# A minibinder for a Chlorobiota LEA-2 domain protein

A lone tyrosine stands out among the many aliphatic and phenylalanine side chains at this largely helical site. The target is a late embryogenesis abundant protein, LEA-2 subgroup domain-containing, from a Chlorobiota bacterium.

Target sequence: MKEVQFRIGSVSGVSIGGVNVRGKSKVTDFSVSETIALANKVASKSLPLSITVNLEARNPNESVQGNGISMNGIATLRSMEWRLLIDGVPTISGIIQGPITLPAGGETVIIPITTEFNLFSVFEERGYAGMAKLAFALANPGSANVSVTVDAKPVIETFFGNMTYPDRITIIEKEFN

Starting binder, 75 residues: SDDDYRLRKVEYEVTFVNPDTGDTITVTVPIYGYSNDDDDDDFLEQIGLTPEDLMMYALILLFIEPLINFLFGNN

Predicted complex (target, then binder):
Amino acid sequence: MKEVQFRIGSVSGVSIGGVNVRGKSKVTDFSVSETIALANKVASKSLPLSITVNLEARNPNESVQGNGISMNGIATLRSMEWRLLIDGVPTISGIIQGPITLPAGGETVIIPITTEFNLFSVFEERGYAGMAKLAFALANPGSANVSVTVDAKPVIETFFGNMTYPDRITIIEKEFN
Amino acid sequence: SDDDYRLRKVEYEVTFVNPDTGDTITVTVPIYGYSNDDDDDDFLEQIGLTPEDLMMYALILLFIEPLINFLFGNN
């Protein structure tokens, strides 16, 4: 049986501290009230990052039916742990909860995922030295020098049983894996 | 004076030092808050922020722009 293929289709619905950041390209695009809200979230040590990623999946397996024989090619995504890595360091992680049906025949299924976590906790775990290193990684001119990747560990159920992924798979924009 | 209590803007500079290279980066952090002090010396204290809060806010401001560019993939 063929493996289910994944890619990142689009990103929508990004907010930091309750402030929608879609359409903003720099810090000066924040209003006075939005700036005050962000500072207050930092003071309270509660800065939620919310993001919606429209993941795309396709199941290339065919269903076979005829001559009294039927084979169901449907796959079900039960769950998928994912991580965002900056320069090979895991920064943000989440989990897609299923069940999500992936029809046979390679039809693209859009899986909108929304995750939220406290961004303050991620930065605090690194200590001063780690925060300084992260600041330089994030501030490097030209994102071409910063490696950003997503990896995942999907749990998929098929007619033949569970499809096992012994290693994390890399999910990239535009190309199905 | 109570009559001078108003919304103020104070800009802070926060400098990070790369521990591997010694290189520096400085972030200008705009802080808004209601205060009755004409002097900036205790502004953060009056609005309930610490120097650590300021450092963390500077880091978040640095994070926002690369995050937006990564997520939306445009200039």

All structures and outcomes here are computed, and none has been tested experimentally. The binder meets the target mainly through its second helix, with help from two strands and nearby loops. Each candidate carries substitutions in the best design so far, called the parent sequence, and replaces it only by outranking it.

## F72Y

The F72Y variant is predicted to keep the affinity of the parent sequence. Near the end of the binder's second helix, phenylalanine rests against target R22. Tyrosine retains that contact and reaches target V21, but binder L71 loses target I51. The substitution is not kept.

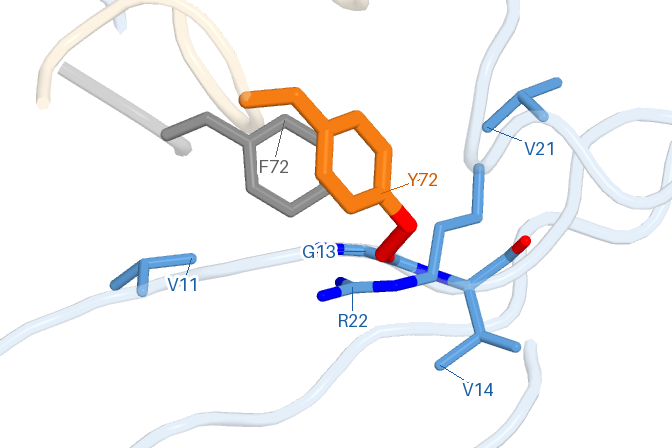
F72Y near target V21 and R22, with the old side chain gray, the new one orange and target residues blue, as in all close-ups. Here and below, any dashes link polar atoms that lie close in one sampled model; only those that persist from model to model count as bonds in the text.

## P19E

Set against the parent sequence, P19E binds about the same in the model. The loop proline lies against target K133, whereas glutamate only grazes K133 and A129. No salt bridge appears despite the opposite charges, and proline stays.

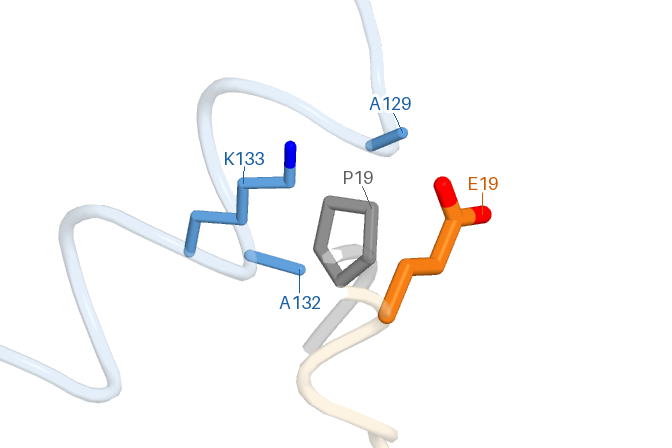
P19E beside target A129, A132 and K133.

## Y57R

Y57R impairs predicted binding. In the second helix, tyrosine covers target L38, A39 and V42 and hydrogen-bonds to the backbone of target T35. The arginine candidate cannot be placed reliably, so its contacts are unknown. A flexible, charged side chain probably suits this nonpolar patch poorly, and it is discarded.

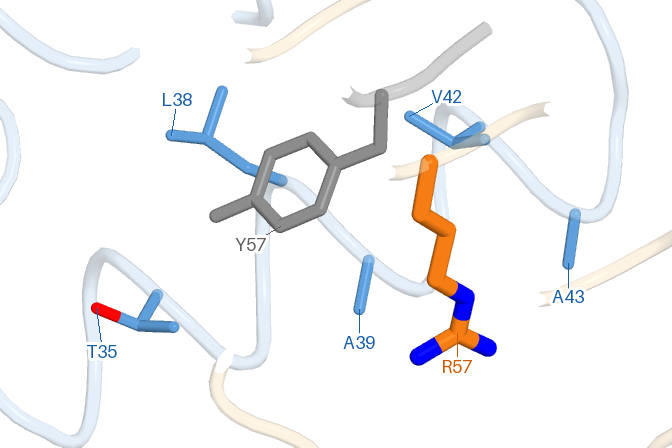
Y57R with target T35, L38, A39, V42 and A43.

## Y57F/E65L

The Y57F/E65L variant shows better predicted binding and becomes the parent sequence. F57 gives up the hydrogen bond but lies against target T35, L38, A39 and V42. Further along the helix, E65 touched target K26 and hydrogen-bonded to the backbone of V27; leucine instead meets target V21 and F30.

Nonpolar contact may more than repay the lost hydrogen bonds. However, the binder also shifts, and neither substitution can be credited alone.

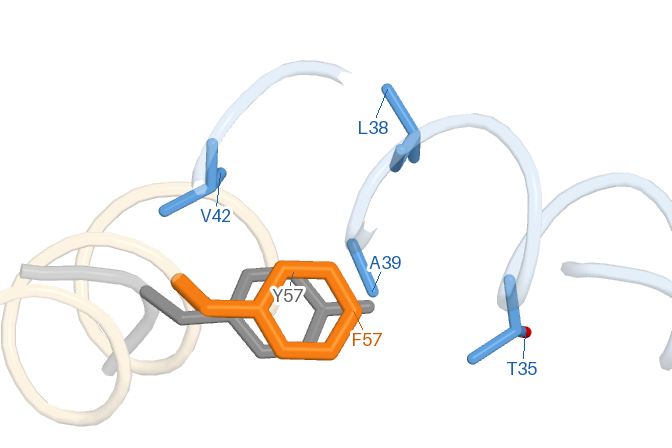
Y57F against target T35, L38, A39 and V42.

## L65A/F70D

L65A/F70D is expected to match the affinity of the parent sequence. Alanine gives up leucine's contacts with target V21 and F30 and just brushes K24. F70, in the same helix, lay against target K174 and F176, with a backbone hydrogen bond to K174, while aspartate finds no lasting partner. Binder F16 and P19 gain contacts, but the tie is not clearly explained. Neither change is retained.

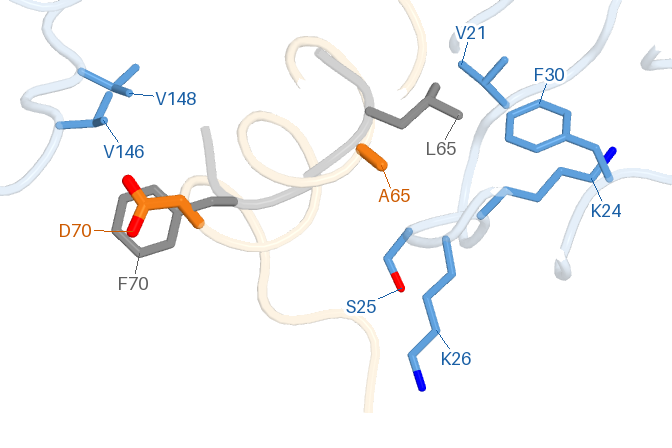
L65A/F70D with target V21, K24, F30 and V148.

## I25V/L71M

Between I25V/L71M and the parent sequence, the model finds little difference in binding. Valine on the binder's second strand preserves isoleucine's contact with target F136. Methionine on the helix keeps leucine's contact with target V148 and adds L84. Both conserve nonpolar character, which may explain the tie, and neither is adopted.

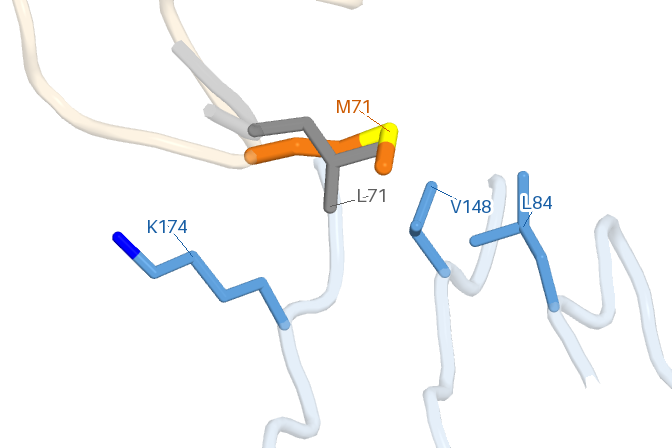
L71M near target L84, V148 and K174.

## L67F

L67F does not move predicted binding. This helix position trades leucine's contact with target F176 for a ring against target L84, I86 and L138. One hydrophobic arrangement seems about as good as the other, so leucine remains.

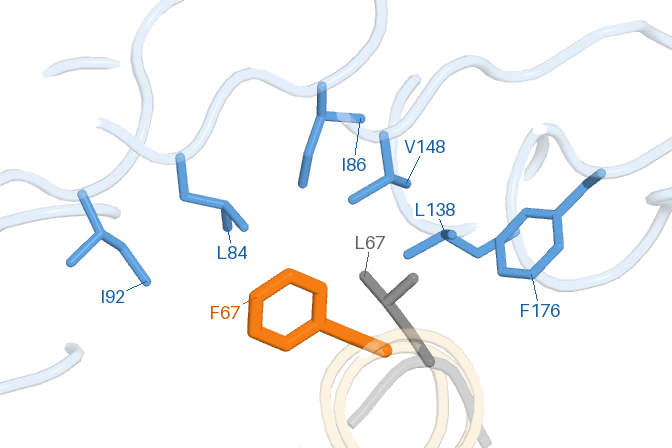
L67F among target L84, I86, L138 and F176.

## I60T/F72I

The I60T/F72I variant shows essentially unchanged binding in the model. Threonine, midway along the helix, keeps isoleucine's contact with target L47 and adds F123. F72, which in this parent lies against target V11, I51 and V53, gives way to an isoleucine beside target R22. Together with F72Y, this suggests some latitude at binder position 72. The parent sequence stands.

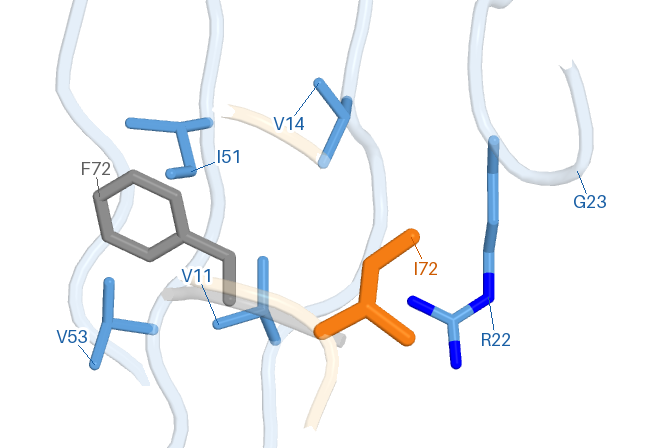
F72I with target V11, R22, I51 and V53.

## D53E/L71E

The D53E/L71E variant is predicted to lose a great deal of affinity. Early in the helix, D53 touches target V42 and forms a salt bridge with K45, while L71 rests on target V148. The candidate yields no dependable pose and is dropped. Putting a charge against valine is a plausible cause, since nonpolar methionine was tolerated at binder position 71, but the longer acid at 53 may contribute.

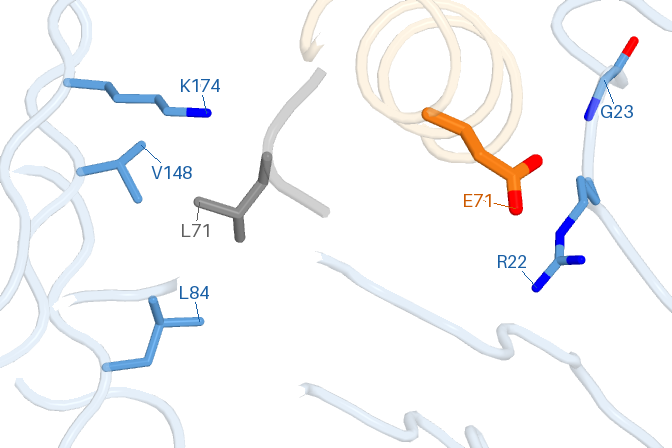
L71E laid onto the parent's pose, near target L84, V148 and K174.

## D53M

Compared with the parent sequence, D53M binds more weakly in the model. Methionine touches target V42, A43 and K45 but cannot reproduce aspartate's salt bridge to K45. In this pose the charge pair appears to be worth more than the added nonpolar contact, and aspartate stays.

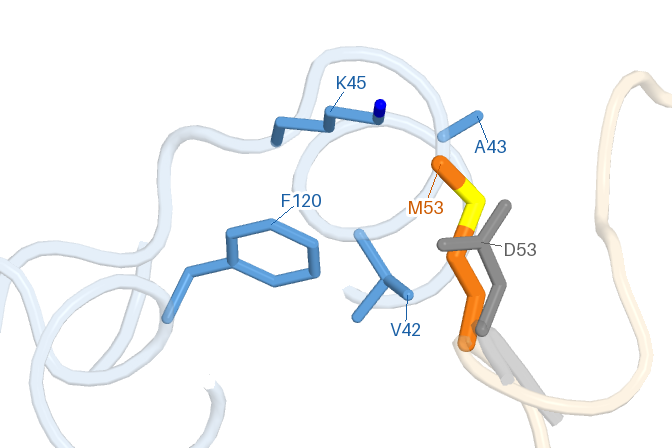
D53M beside target V42, A43 and K45.

## M56I

M56I leaves predicted binding about where it was. Methionine in the second helix sits against target F120 and F123, and isoleucine keeps both while adding V42. Either hydrophobic shape seems to suit these rings. The substitution is not carried forward.

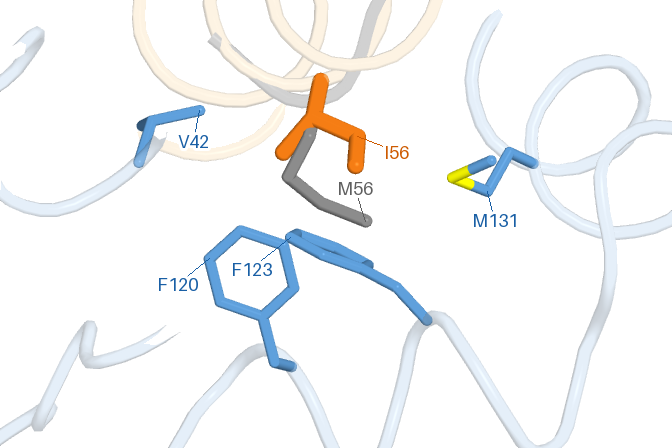
M56I with target V42, F120 and F123.

## P66A

The P66A variant shows improved predicted binding and becomes the parent sequence. Proline has no persistent target contact in the parent, whereas alanine nestles against target A135, L138 and A139. The binder shifts, bringing its F63 to target L119 and breaking the salt bridge between its D53 and target K45.

Proline lacks the amide hydrogen that a helix uses for backbone bonding. Alanine may therefore allow a more regular helix while staying small enough for a close approach.

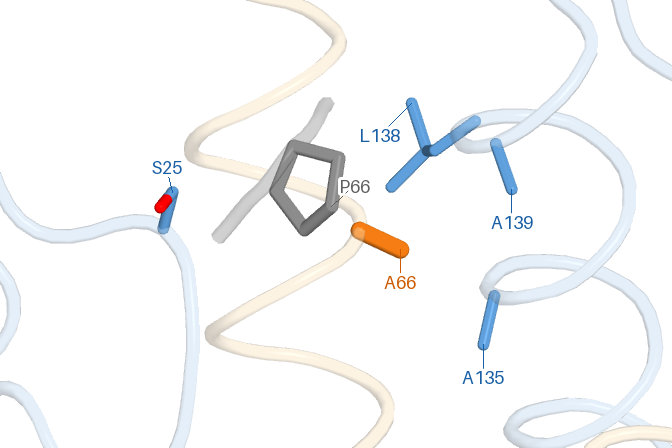
P66A facing target A135, L138 and A139.

## L7Y/A66F

L7Y/A66F is expected to have far lower affinity than the parent sequence. On the first strand, leucine only skims target I36, while tyrosine contacts V32 and I36. F66 keeps target L138 but exchanges A135 and A139 for I86, P141 and V148. The pose moves, and binder F16 and L59 lose target Y128.

The large ring at 66 may push the helix out of place, although L7Y could share the blame. Both are rejected.

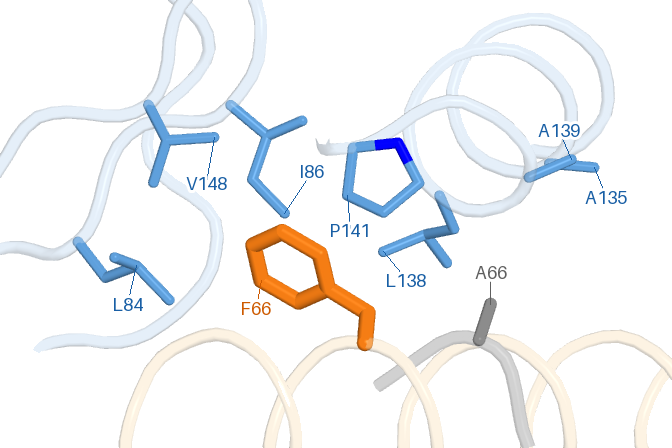
A66F among target I86, A135, L138, A139, P141 and V148.

## F57L

F57L binds more weakly than the parent sequence, according to the model. Leucine touches the same target residues as phenylalanine, L38, A39 and V42, so contact partners alone do not explain the drop. Given that arginine also fared worse, a broad aromatic face probably covers this patch best. F57 is retained.

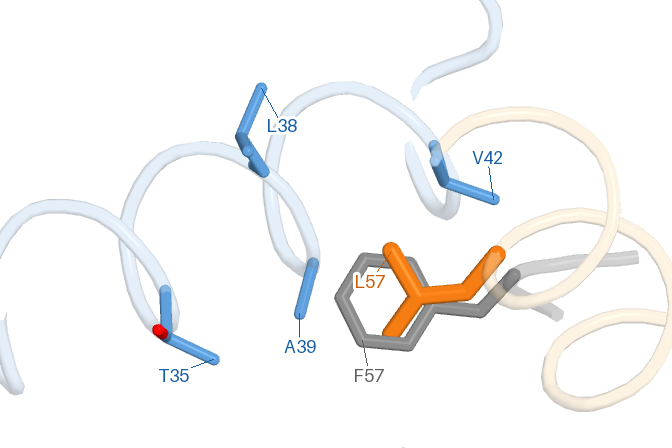
F57L against target L38, A39 and V42.

## L49F/I68R

L49F/I68R improves predicted binding and becomes the parent sequence. Binder L49, in a loop, has no stable contact in the parent, while phenylalanine reaches target A39. On the helix, arginine keeps isoleucine's contacts with target V21 and K24, adds R22 and S25, and hydrogen-bonds to the R22 backbone.

Arginine's long stem can lie along nonpolar atoms while its tip bonds to backbone oxygen, which may suit this basic stretch despite the like charges. The two substitutions are not tested separately, so either could supply the gain.

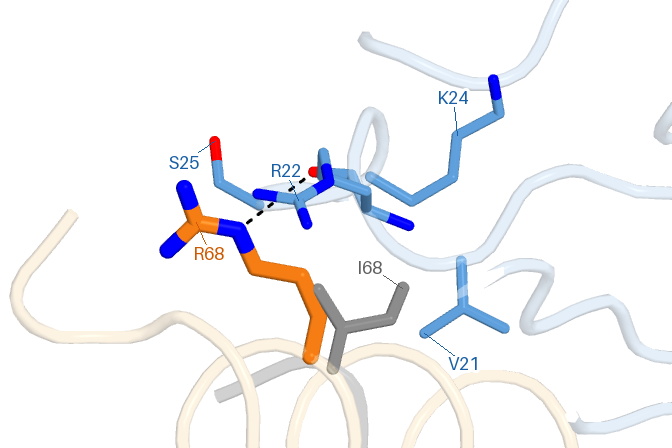
I68R alongside target V21, R22, K24 and S25.

## P30Y/M55F

The P30Y/M55F variant shows poorer predicted binding. Tyrosine on the second strand touches target V27, as proline did. On the helix, phenylalanine turns methionine's glancing contact with target Y128 into a fuller one, and binder E52 gains a hydrogen bond to Y128. These contacts do not account for the loss, and the pair is discarded.

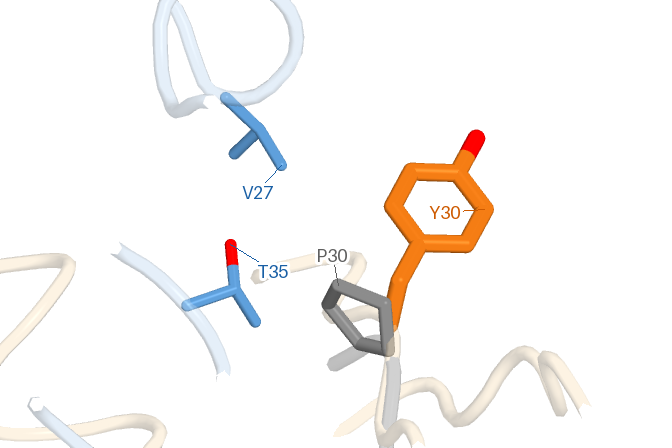
P30Y near target V27 and T35.

## M55E/L59Y

M55E/L59Y is predicted to hold the affinity of the parent sequence. Glutamate loses methionine's faint contact with target Y128. A turn along the helix, L59 meets target F123, Y128, M131 and A132; tyrosine keeps F123 and M131 and hydrogen-bonds to the M131 backbone. The new bond may offset the lost packing, and neither substitution is kept.

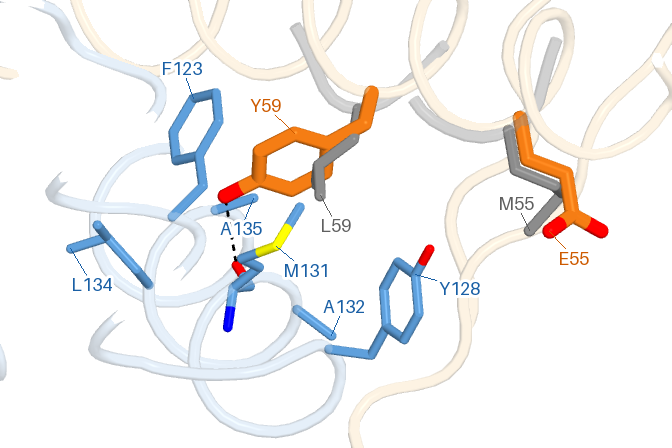
M55E/L59Y with target F123, Y128, M131 and A132.

## D23E/M55R

D23E/M55R and the parent sequence bind about equally in the model. Glutamate on the second strand lies more fully against target F136 than aspartate does, and arginine likewise improves on methionine's contact with target Y128. Ties with either charge at binder position 55 suggest that it is peripheral. The parent sequence is unchanged.

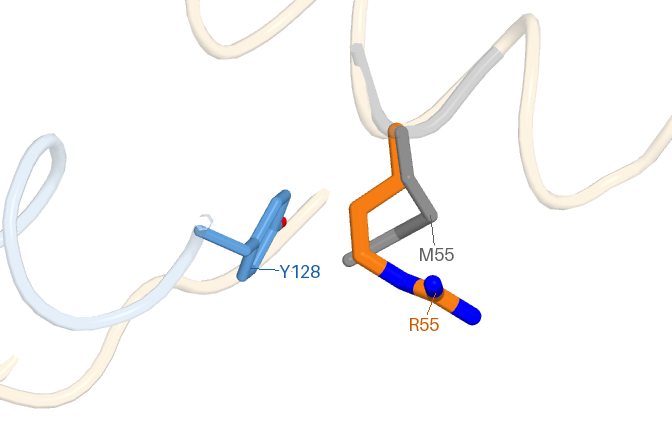
M55R beside target Y128.

## What the target wants from a binder

The best design combines L49F, Y57F, E65L, P66A and I68R. It ranks far above the start, with a confidently predicted interface.

Final binder: SDDDYRLRKVEYEVTFVNPDTGDTITVTVPIYGYSNDDDDDDFLEQIGFTPEDLMMFALILLFILALRNFLFGNN

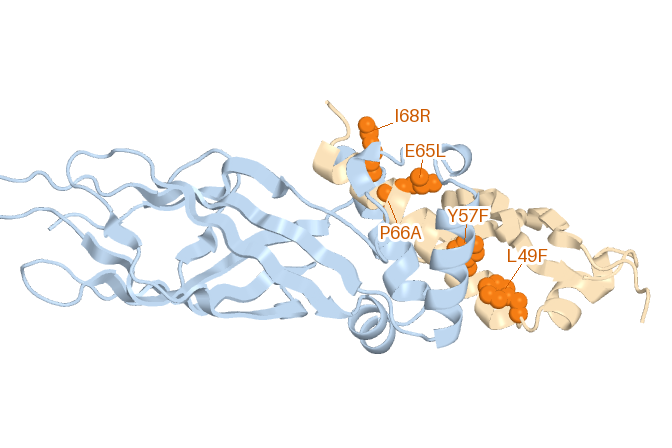
The final complex, with the target pale blue, the binder pale orange and side chains that differ from the start as orange spheres.

The predictions favor a long, mostly hydrophobic helix laid across the site. Binder M56, L59, I60 and F63 cover the region around target L119, F120, F123, Y128 and M131, with some tolerance for alternatives at 56, 59 and 60. Position 57 does best with an aromatic ring against target L38, A39 and V42, and position 66 with a small alanine against target A135, L138 and A139.

Toward the helix end, the models support a nonpolar residue at binder position 71, which finishes against target V11 and V14. They also favor arginine at 68, bonding to the target R22 backbone, in combination with phenylalanine at 49. Outside the helix, binder Y32 covers target V32, T35 and I36, I25 meets target F136, and D20 pairs with target K133. Binder positions 19, 65, 70 and 72 appear more forgiving.

The predictions argue against arginine or leucine at binder position 57, proline at 66 and methionine at 53. Bulk at 66, an acid at 71 and the P30Y/M55F combination are also suspect, though each rests on a paired change. Extra contact alone often brings no predicted gain.